# Fitting a minibinder to a DUF3877 protein

How can a small protein cover oily side chains without stranding the charged groups beside them? This site poses that problem, mixing aromatic and aliphatic residues with clusters of carboxylates. The target is a DUF3877 family protein from Eubacteriales, possibly a single domain of it, and the binder has 64 residues. All structures and outcomes here are computational predictions, and no effect on binding has been measured experimentally.

Target sequence: MTLEKHVIDTVKEWQTKIGTDDAGVRLYYPKVSMCGYLKLPVEEDSEKICQEAEAYFEKSVPELGHVTVTEKADRFCVFVSPEGCDYINLEIPVSEFLEGFLKVLKTQDMQQVRAYFQAFAKAHGTTVCEEDDEEDLGTVLSFADKDVEPYLYCVTDDQFGITYHRFTKDDFDTI

Starting binder: VSYAKLWKVILELMRKVSSDEEVAKKKKEVTLDGKKYLMIVIFQKNFFGTYDPESVKLIPISDN

In silico complex, binder last:
């Protein structure tokens, strides 16, 4: 998982779920995450980390325009401008998986959610990884082949309905 | 690593986030497979005024 892919995927997920507007998008990363992506020591100066991050986006995804990176209290704000968001909206396709997953979530039926993961895995030559707790309060679904879909889907089924949040494996890995 | 156990801890932390900031940082020591970690979660307030986990990191703690 690269920093630019994570940023673009997150903006695209937001656009797919709630649509677009004329405001930019802000993403927040802890220092250890930014240093991991940029291959910098965790002791590195925050101003230097911001400069390296901005230079990294200029080199890796100039199509986003200028990506502003600022620091507040050891958290790094990555700002994708409205123009960068327009590029993502127009030029980056919606993930086939995500589009179908959001449709199946509307059914509010965990059996259909699990069935969608199994069907998608079969169609793409991979398998589903599933972790549940004993109380069935939350389910973590993913694919064995990360090239098919790299994210872990944390699905919560409670009195307010079925909701999800997704993470990269790197979000849970140690540095 | 058990991602389901991590997610359960994230849900517990999410319930403890106060409503006074756009972004909240929570930390908790967790033990996974007999090893200690400092788990850091960043929550961002969503459009509905509740908090979503935006990132999760595990930092190993020395078990001296």
């Amino acid at each position: 998982m690269t920093l630019e892919k994570h940023v673009i995927d997150t903006v695209k997920e937001w656009q797919t779920k709630i649509g677009t507007d004329d405001a930019g998008v802000r993403l927040y990363y802890p220092k250890v995450s930014m240093c991991g992506y940029l291959k910098l020591p965790v002791e590195e100066d925050s101003e230097k980390i911001c400069q390296e991050a901005e230079a990294y986006f200029e080199k890796s995804v100039p199509e986003l325009g200028h990506v502003t990176v600022t620091e507040k209290a050891d958290r790094f704000c990555v700002f994708v401008s409205p123009e960068g968001c327009d590029y993502i909206n127009l030029e980056i396709p919606v993930s086939e998986f995500l589009e179908g997953f959001l449709k199946v979530l509307k059914t509010q039926d965990m059996q259909q959610v699990r069935a969608y993961f199994q069907a998608f895995a079969k169609a793409h030559g991979t398998t589903v990884c599933e972790e549940d707790d004993e109380e069935d309060l939350g389910t973590v679904l993913s694919f064995a082949d990360k090239d098919v879909e790299p994210y872990l889907y944390c699905v919560t089924d409670d009195q307010f309905g079925i909701t999800y949040h997704r993470f990269t494996k790197d979000d849970f890995d140690t540095i | 690593v058990s991602y389901a156990k991590l997610w359960k801890v994230i849900l517990e932390l999410m319930r403890k986030v106060s409503s006074d900031e756009e972004v909240a940082k929570k930390k908790k020591e967790v033990t996974l497979d007999g090893k200690k970690y400092l788990m850091i979660v960043i929550f961002q307030k969503n459009f509905f005024g509740t908090y979503d986990p935006e990132s999760v990191k595990l930092i190993p703690i020395s078990d001296n």

Every mutation is in the binder, and each trial is compared with the working design, the best so far.

## Trial 1: p.Asp20Glu

Loop residue Asp20 has no lasting contact with the target. Can an extra methylene matter?

Result: The modelled interface improves, and Glu20 is kept. It makes no lasting contact either, but binder Val23 gains a backbone hydrogen bond to target Arg75, and binder Lys25 pairs with target Asp74. The effect seems indirect.

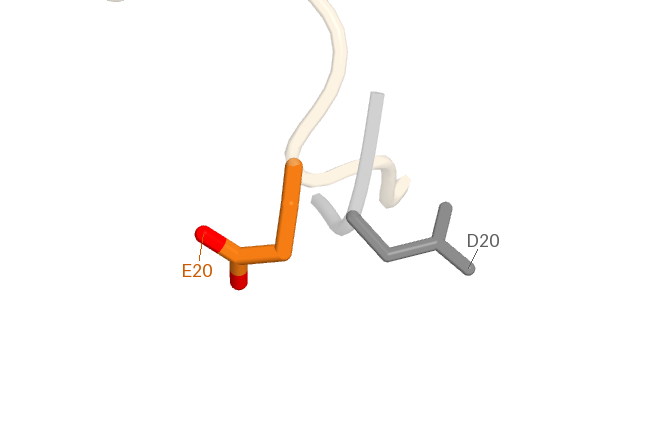
p.Asp20Glu, with the old side chain gray and the new one orange; target residues, blue in these close-ups, are too distant to appear. Here and below, any dashes link polar atoms that lie close in one sampled model; the description keeps to bonds found in a majority of the models.

## Trial 2: p.Lys25Gln, p.Phe47Arg, p.Glu54Gln

Lys25 pairs with target Asp74, Phe47 rests on target Ile18, and Glu54 grazes target Thr10, Leu27 and Tyr28. What comes of rearranging these charges?

Result: The set is predicted to strengthen binding and is carried forward. The salt bridge goes, Arg47 still meets Ile18, and Gln54 packs closer and hydrogen-bonds to the Tyr28 backbone. A neutral amide may suit that strand, though no mutation is isolated.

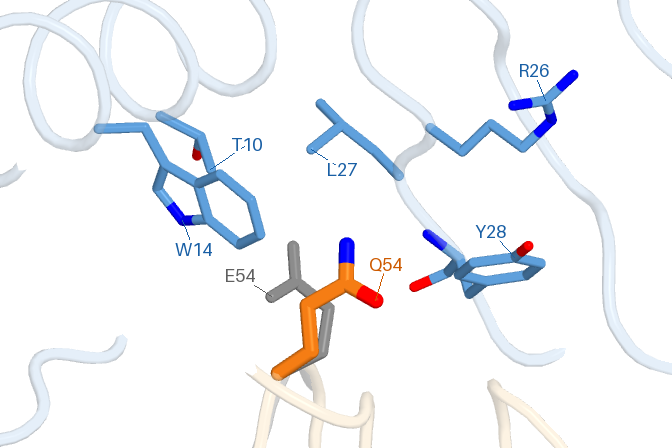
p.Glu54Gln with target Thr10, Trp14, Arg26, Leu27 and Tyr28.

## Trial 3: p.Lys8Ala, p.Tyr37Phe, p.Gln44Ser

Lys8 pairs with target Asp136, Tyr37 touches target Thr174, and Gln44 meets target Trp14, Tyr28 and the Arg26 backbone. What does trimming all three do?

Result: The trimming is predicted to be tolerated, and the working design stays. Ala8 and Phe37 retain packing, while Ser44 loses touch. Binder Gln54 now bonds to the Arg26 backbone, perhaps compensating.

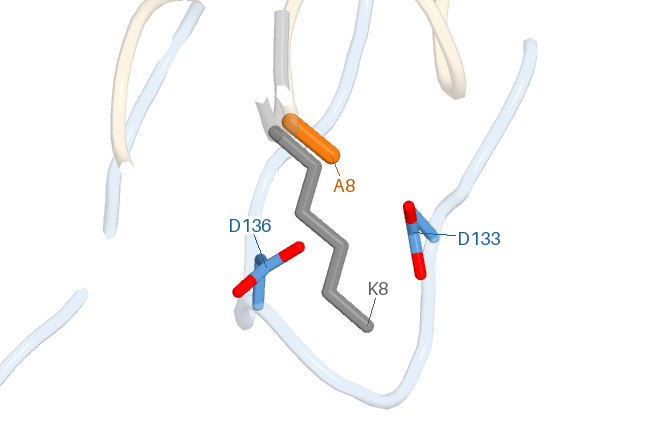
p.Lys8Ala with target Asp133 and Asp136.

## Trial 4: p.Ile10Met

Ile10, in the binder's helix, lies against target Phe172. How does a longer, unbranched chain fare?

Result: The score is essentially level, so Ile10 stays. Met10 also reaches target Phe167, but the added contact brings no evident benefit.

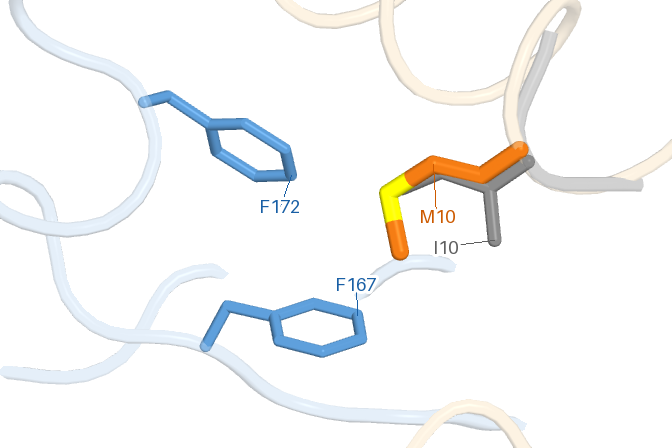
p.Ile10Met with target Phe167 and Phe172.

## Trial 5: p.Ala4Met

Ala4 touches target Glu131 and hydrogen-bonds to it through its own backbone. What happens with a larger side chain?

Result: This design is predicted to bind more tightly and becomes the working design. Met4 keeps the bond and extends to target Asp133, Thr139 and Val140, plausibly covering more surface. Binder Ser2 gains a bond to Glu131, and binder Lys8 switches to Asp133.

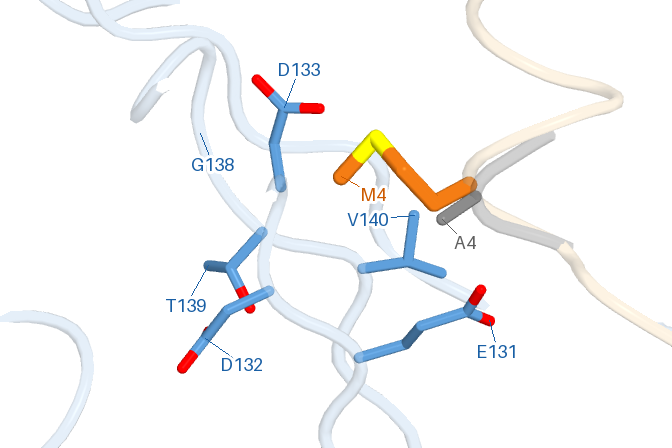
p.Ala4Met with target Glu131, Asp132, Asp133, Gly138, Thr139 and Val140.

## Trial 6: p.Ile10Val, p.Gln44Glu, p.Lys57Glu

Ile10 now touches target Phe167 and Phe172, Gln44 bonds to the target's Arg26 backbone, and Lys57 rests on target Val32. What follows from a shorter chain and two new acids?

Result: The modelled interface deteriorates, and the set is dropped. The pose shifts, Val10 loses Phe167, Glu44 loses the backbone bond, and Glu57 moves to target Pro30. Added negative charge may sit poorly near the target's acids, but the causes cannot be separated.

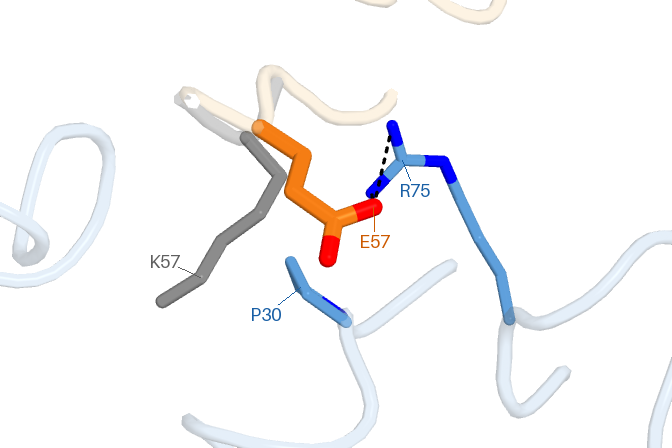
p.Lys57Glu with target Pro30 and Arg75, the old binder laid onto the new pose.

## Trial 7: p.Lys8Glu, p.Glu22Lys, p.Gln44Leu

Lys8 pairs with target Asp133, Glu22 brushes target Arg26 and Tyr28, and Gln44 contacts those same two residues. How do two charge reversals and a leucine fare?

Result: They are predicted to be severely damaging and are discarded. No reliable pose emerges. Repulsion between Glu8 and the target's acidic loop is one possible cause.

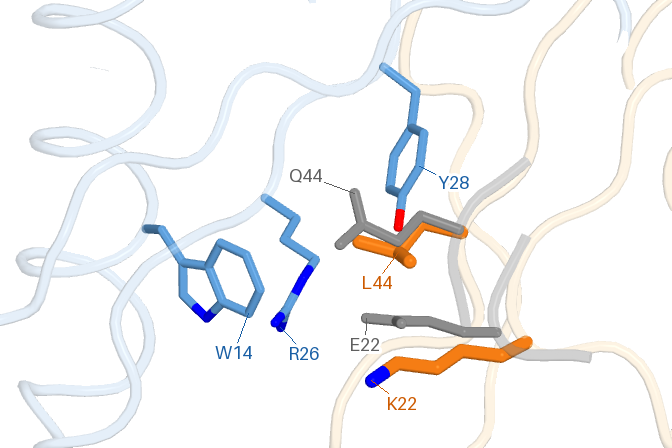
p.Gln44Leu and p.Glu22Lys with target Trp14, Arg26 and Tyr28, the variant laid onto the earlier pose.

## Trial 8: p.Gln44Val, p.Val56Ala, p.Ile61Leu

Gln44 still meets target Arg26 and Tyr28, Val56 touches target Phe167, Asp171 and Phe172, and Ile61 has no regular partner. What do these aliphatic replacements bring?

Result: The combination is superior by the score and is adopted. Val44 keeps Tyr28, Ala56 keeps Phe167, and Leu61 remains unengaged. Binder Gln54 takes over the Arg26 backbone bond. Smaller side chains may let the strands settle closer, though the credit cannot be divided.

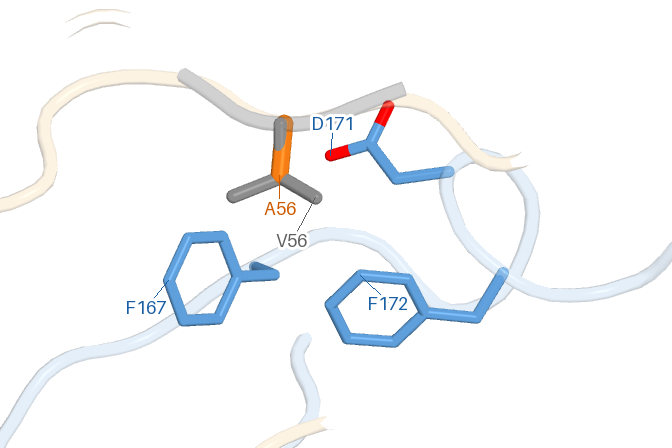
p.Val56Ala with target Phe167, Asp171 and Phe172.

## Trial 9: p.Tyr3Asp, p.Val23His, p.Gln54Asn

Tyr3 covers target Val140, Leu152 and Phe172, Val23 touches target Tyr28 and Arg75, and Gln54 bonds to the target's Arg26 and Tyr28 backbone. How does the site respond to these polar replacements?

Result: The set is predicted to weaken binding greatly and is rejected. The model finds no dependable pose. Asp3 would put a charge against oily residues, and Asn54 may be too short for its bonds.

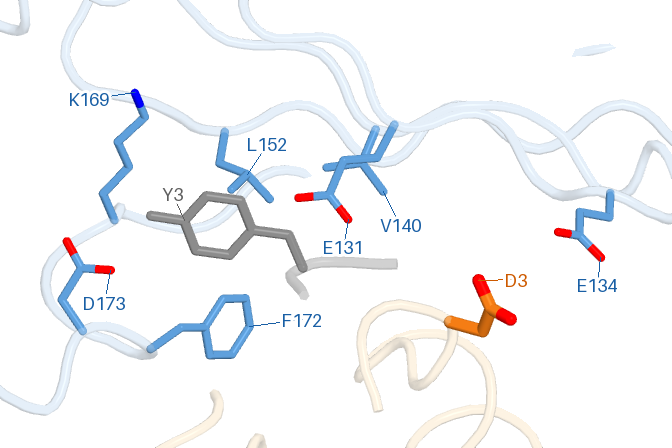
p.Tyr3Asp with target Glu131, Glu134, Val140, Leu152, Lys169, Phe172 and Asp173, the variant laid onto the earlier pose.

## Trial 10: p.Tyr37Arg, p.Ser55Thr, p.Lys57Tyr

Tyr37 touches target Thr174, while Ser55 and Lys57 bond to the target backbone at Tyr28 and Asp170, respectively. What does reshaping these strand residues do?

Result: The variant is far inferior by the score and is set aside. Thr55 keeps its bond, but Arg37 leaves Thr174 and Tyr57 loses the Asp170 bond. Binder Leu58 also loses its backbone pairing with target Asp171, suggesting that this edge is disturbed.

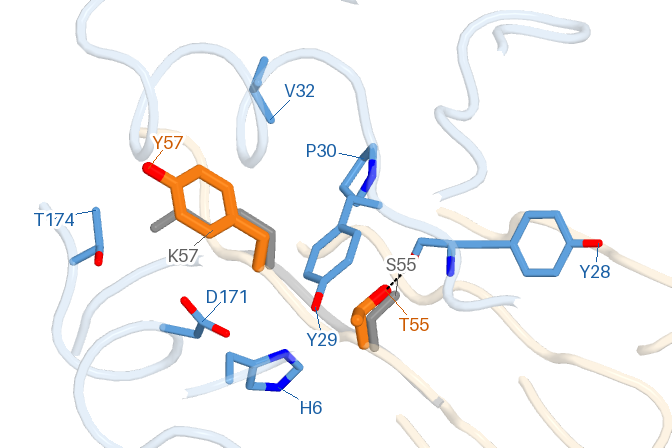
p.Lys57Tyr and p.Ser55Thr with target His6, Tyr28, Tyr29, Pro30, Val32, Asp171 and Thr174.

## Trial 11: p.Leu6Met

Leu6 leans on target Phe172. Does the ring distinguish leucine from methionine?

Result: Predicted binding hardly changes, and Leu6 remains. Met6 makes the same contact, so either hydrophobic chain seems adequate.

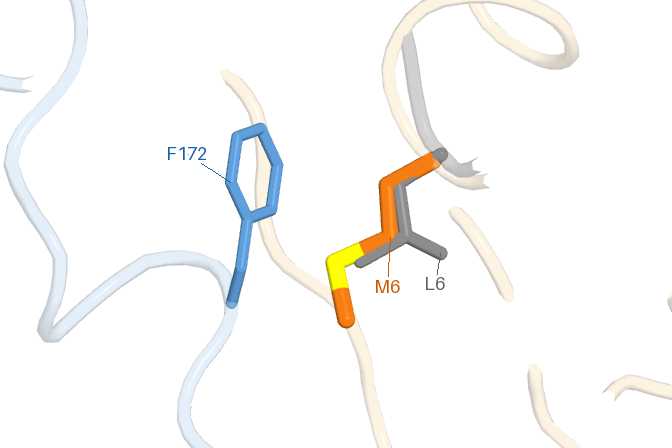
p.Leu6Met with target Phe172.

## Trial 12: p.Tyr3Met, p.Trp7Tyr, p.Ser55Ala

Tyr3 covers target Val140, Leu152 and Phe172. Trp7 lies on target Cys154, His165 and Phe167 and bonds to target Thr156, while Ser55 bonds to the target's Tyr28 backbone. How much do these exact side chains matter?

Result: The swaps are predicted to be tolerated, leaving the working design in place. Met3 and Tyr7 cover much the same surface, which probably explains the tie. Tyr7 bonds to His165 instead, and Ala55 loses its bond.

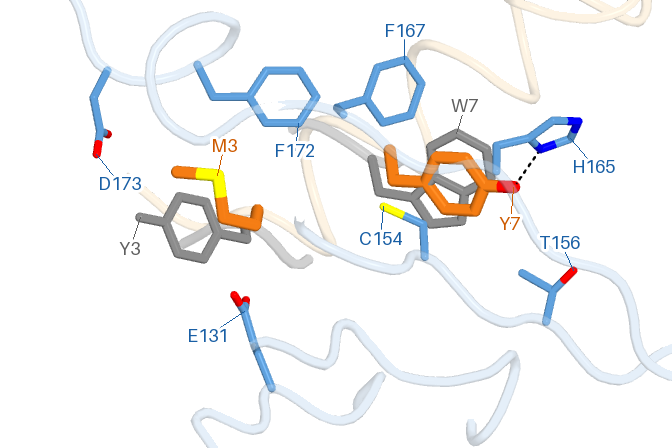
p.Tyr3Met and p.Trp7Tyr with target Glu131, Cys154, Thr156, His165, Phe167, Phe172 and Asp173.

## Trial 13: p.Met14Arg, p.Pro60Phe

Met14 has no persistent target contact, and Pro60 touches target Thr174. What can changes at the rim do?

Result: The pair is predicted to be advantageous and is retained. Arg14 only grazes target His165, and Phe60 only brushes Thr174, so the contacts do not explain the gain.

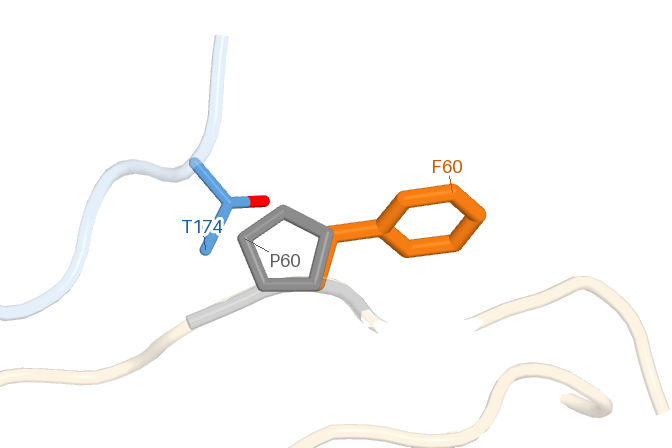
p.Pro60Phe with target Thr174.

## Trial 14: p.Tyr3Trp, p.Leu58Phe, p.Phe60Met

Tyr3 now also bonds to target Asp173, Leu58 touches target Phe172 and Thr174, and Phe60 skims Thr174. What comes of two larger aromatics and a methionine?

Result: The modelled interface deteriorates sharply, and the set is dropped. Trp3 reaches target Phe167 but loses the Asp173 bond, Phe58 loses Thr174, and Met60 makes only glancing contact. Binder Trp7 loses its bond to target Thr156, possibly through crowding.

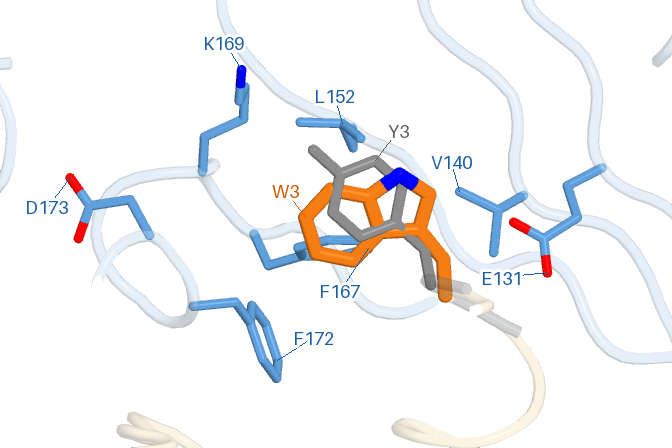
p.Tyr3Trp with target Glu131, Val140, Leu152, Phe167, Lys169, Phe172 and Asp173.

## Trial 15: p.Ile10Leu, p.Ala56Gln

Ile10 and Ala56 both sit against target Phe167 and Phe172. How do an isomer and a longer amide fare?

Result: The variant is predicted to bind much more weakly and is discarded. It has no convincing pose. Since methionine is tolerated at position 10, polar Gln56 against the rings is the likelier cause, though it is not tested alone.

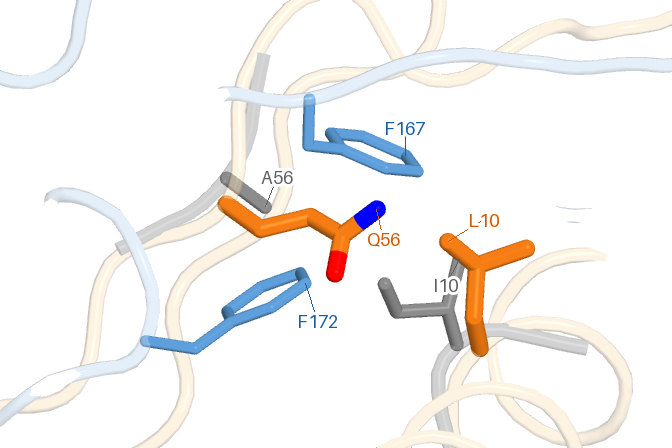
p.Ala56Gln and p.Ile10Leu with target Phe167 and Phe172, the variant laid onto the earlier pose.

## Trial 16: p.Met4Ala

Met4 spans target Glu131, Asp133, Thr139 and Val140. What does restoring alanine do now?

Result: The score barely moves, and Met4 stays. Ala4 retains only Glu131, backbone bond included, while binder Lys8 switches to target Glu135. Methionine's earlier advantage apparently depends on the surrounding design.

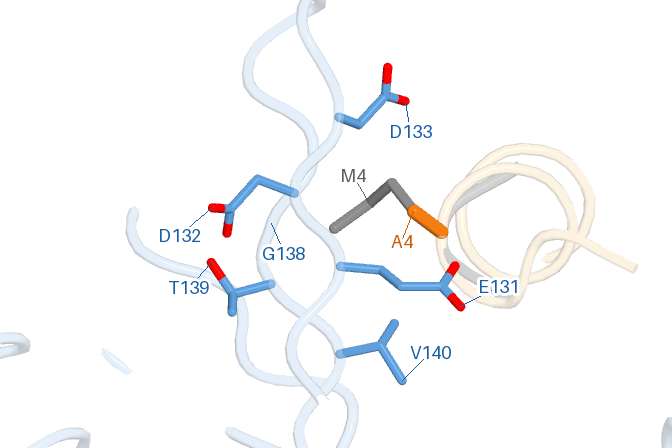
p.Met4Ala with target Glu131, Asp132, Asp133, Gly138, Thr139 and Val140.

## What this target wants

The best design comes from trial 13 and carries the mutations of trials 1, 2, 5, 8 and 13. It is far superior to the start by the score, with a confidently predicted interface.

Final binder: VSYMKLWKVILELRRKVSSEEEVAQKKKEVTLDGKKYLMIVIFVKNRFGTYDPQSAKLIFLSDN

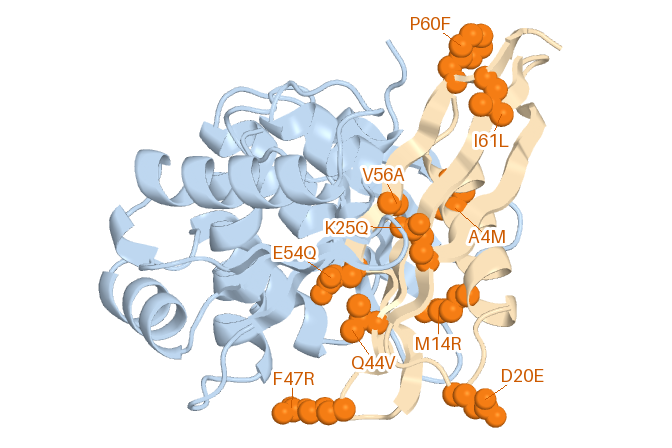
The final complex, target pale blue and binder pale orange, with side chains that differ from the start as orange spheres.

The predictions favor a hydrophobic helix face over target Val140, Leu152, Phe167 and Phe172. That means tyrosine or methionine at binder position 3, leucine or methionine at 6, an aromatic hydrogen-bond donor at 7, and isoleucine or methionine at 10. Methionine at 4 helps in one context only.

Along the binder's strands, the models favor Gln54 bonding to the target's Arg26 and Tyr28 backbone, valine at 44, and a small nonpolar residue at 56. Binder Lys57 and Leu58 secure the edge at target Asp170 and Asp171.

The predictions argue against acids at binder positions 3, 8 and 57, a long polar chain at 56, and bulkier rings at 3, 57 and 58. Each warning comes from combined mutations, so it remains an inference.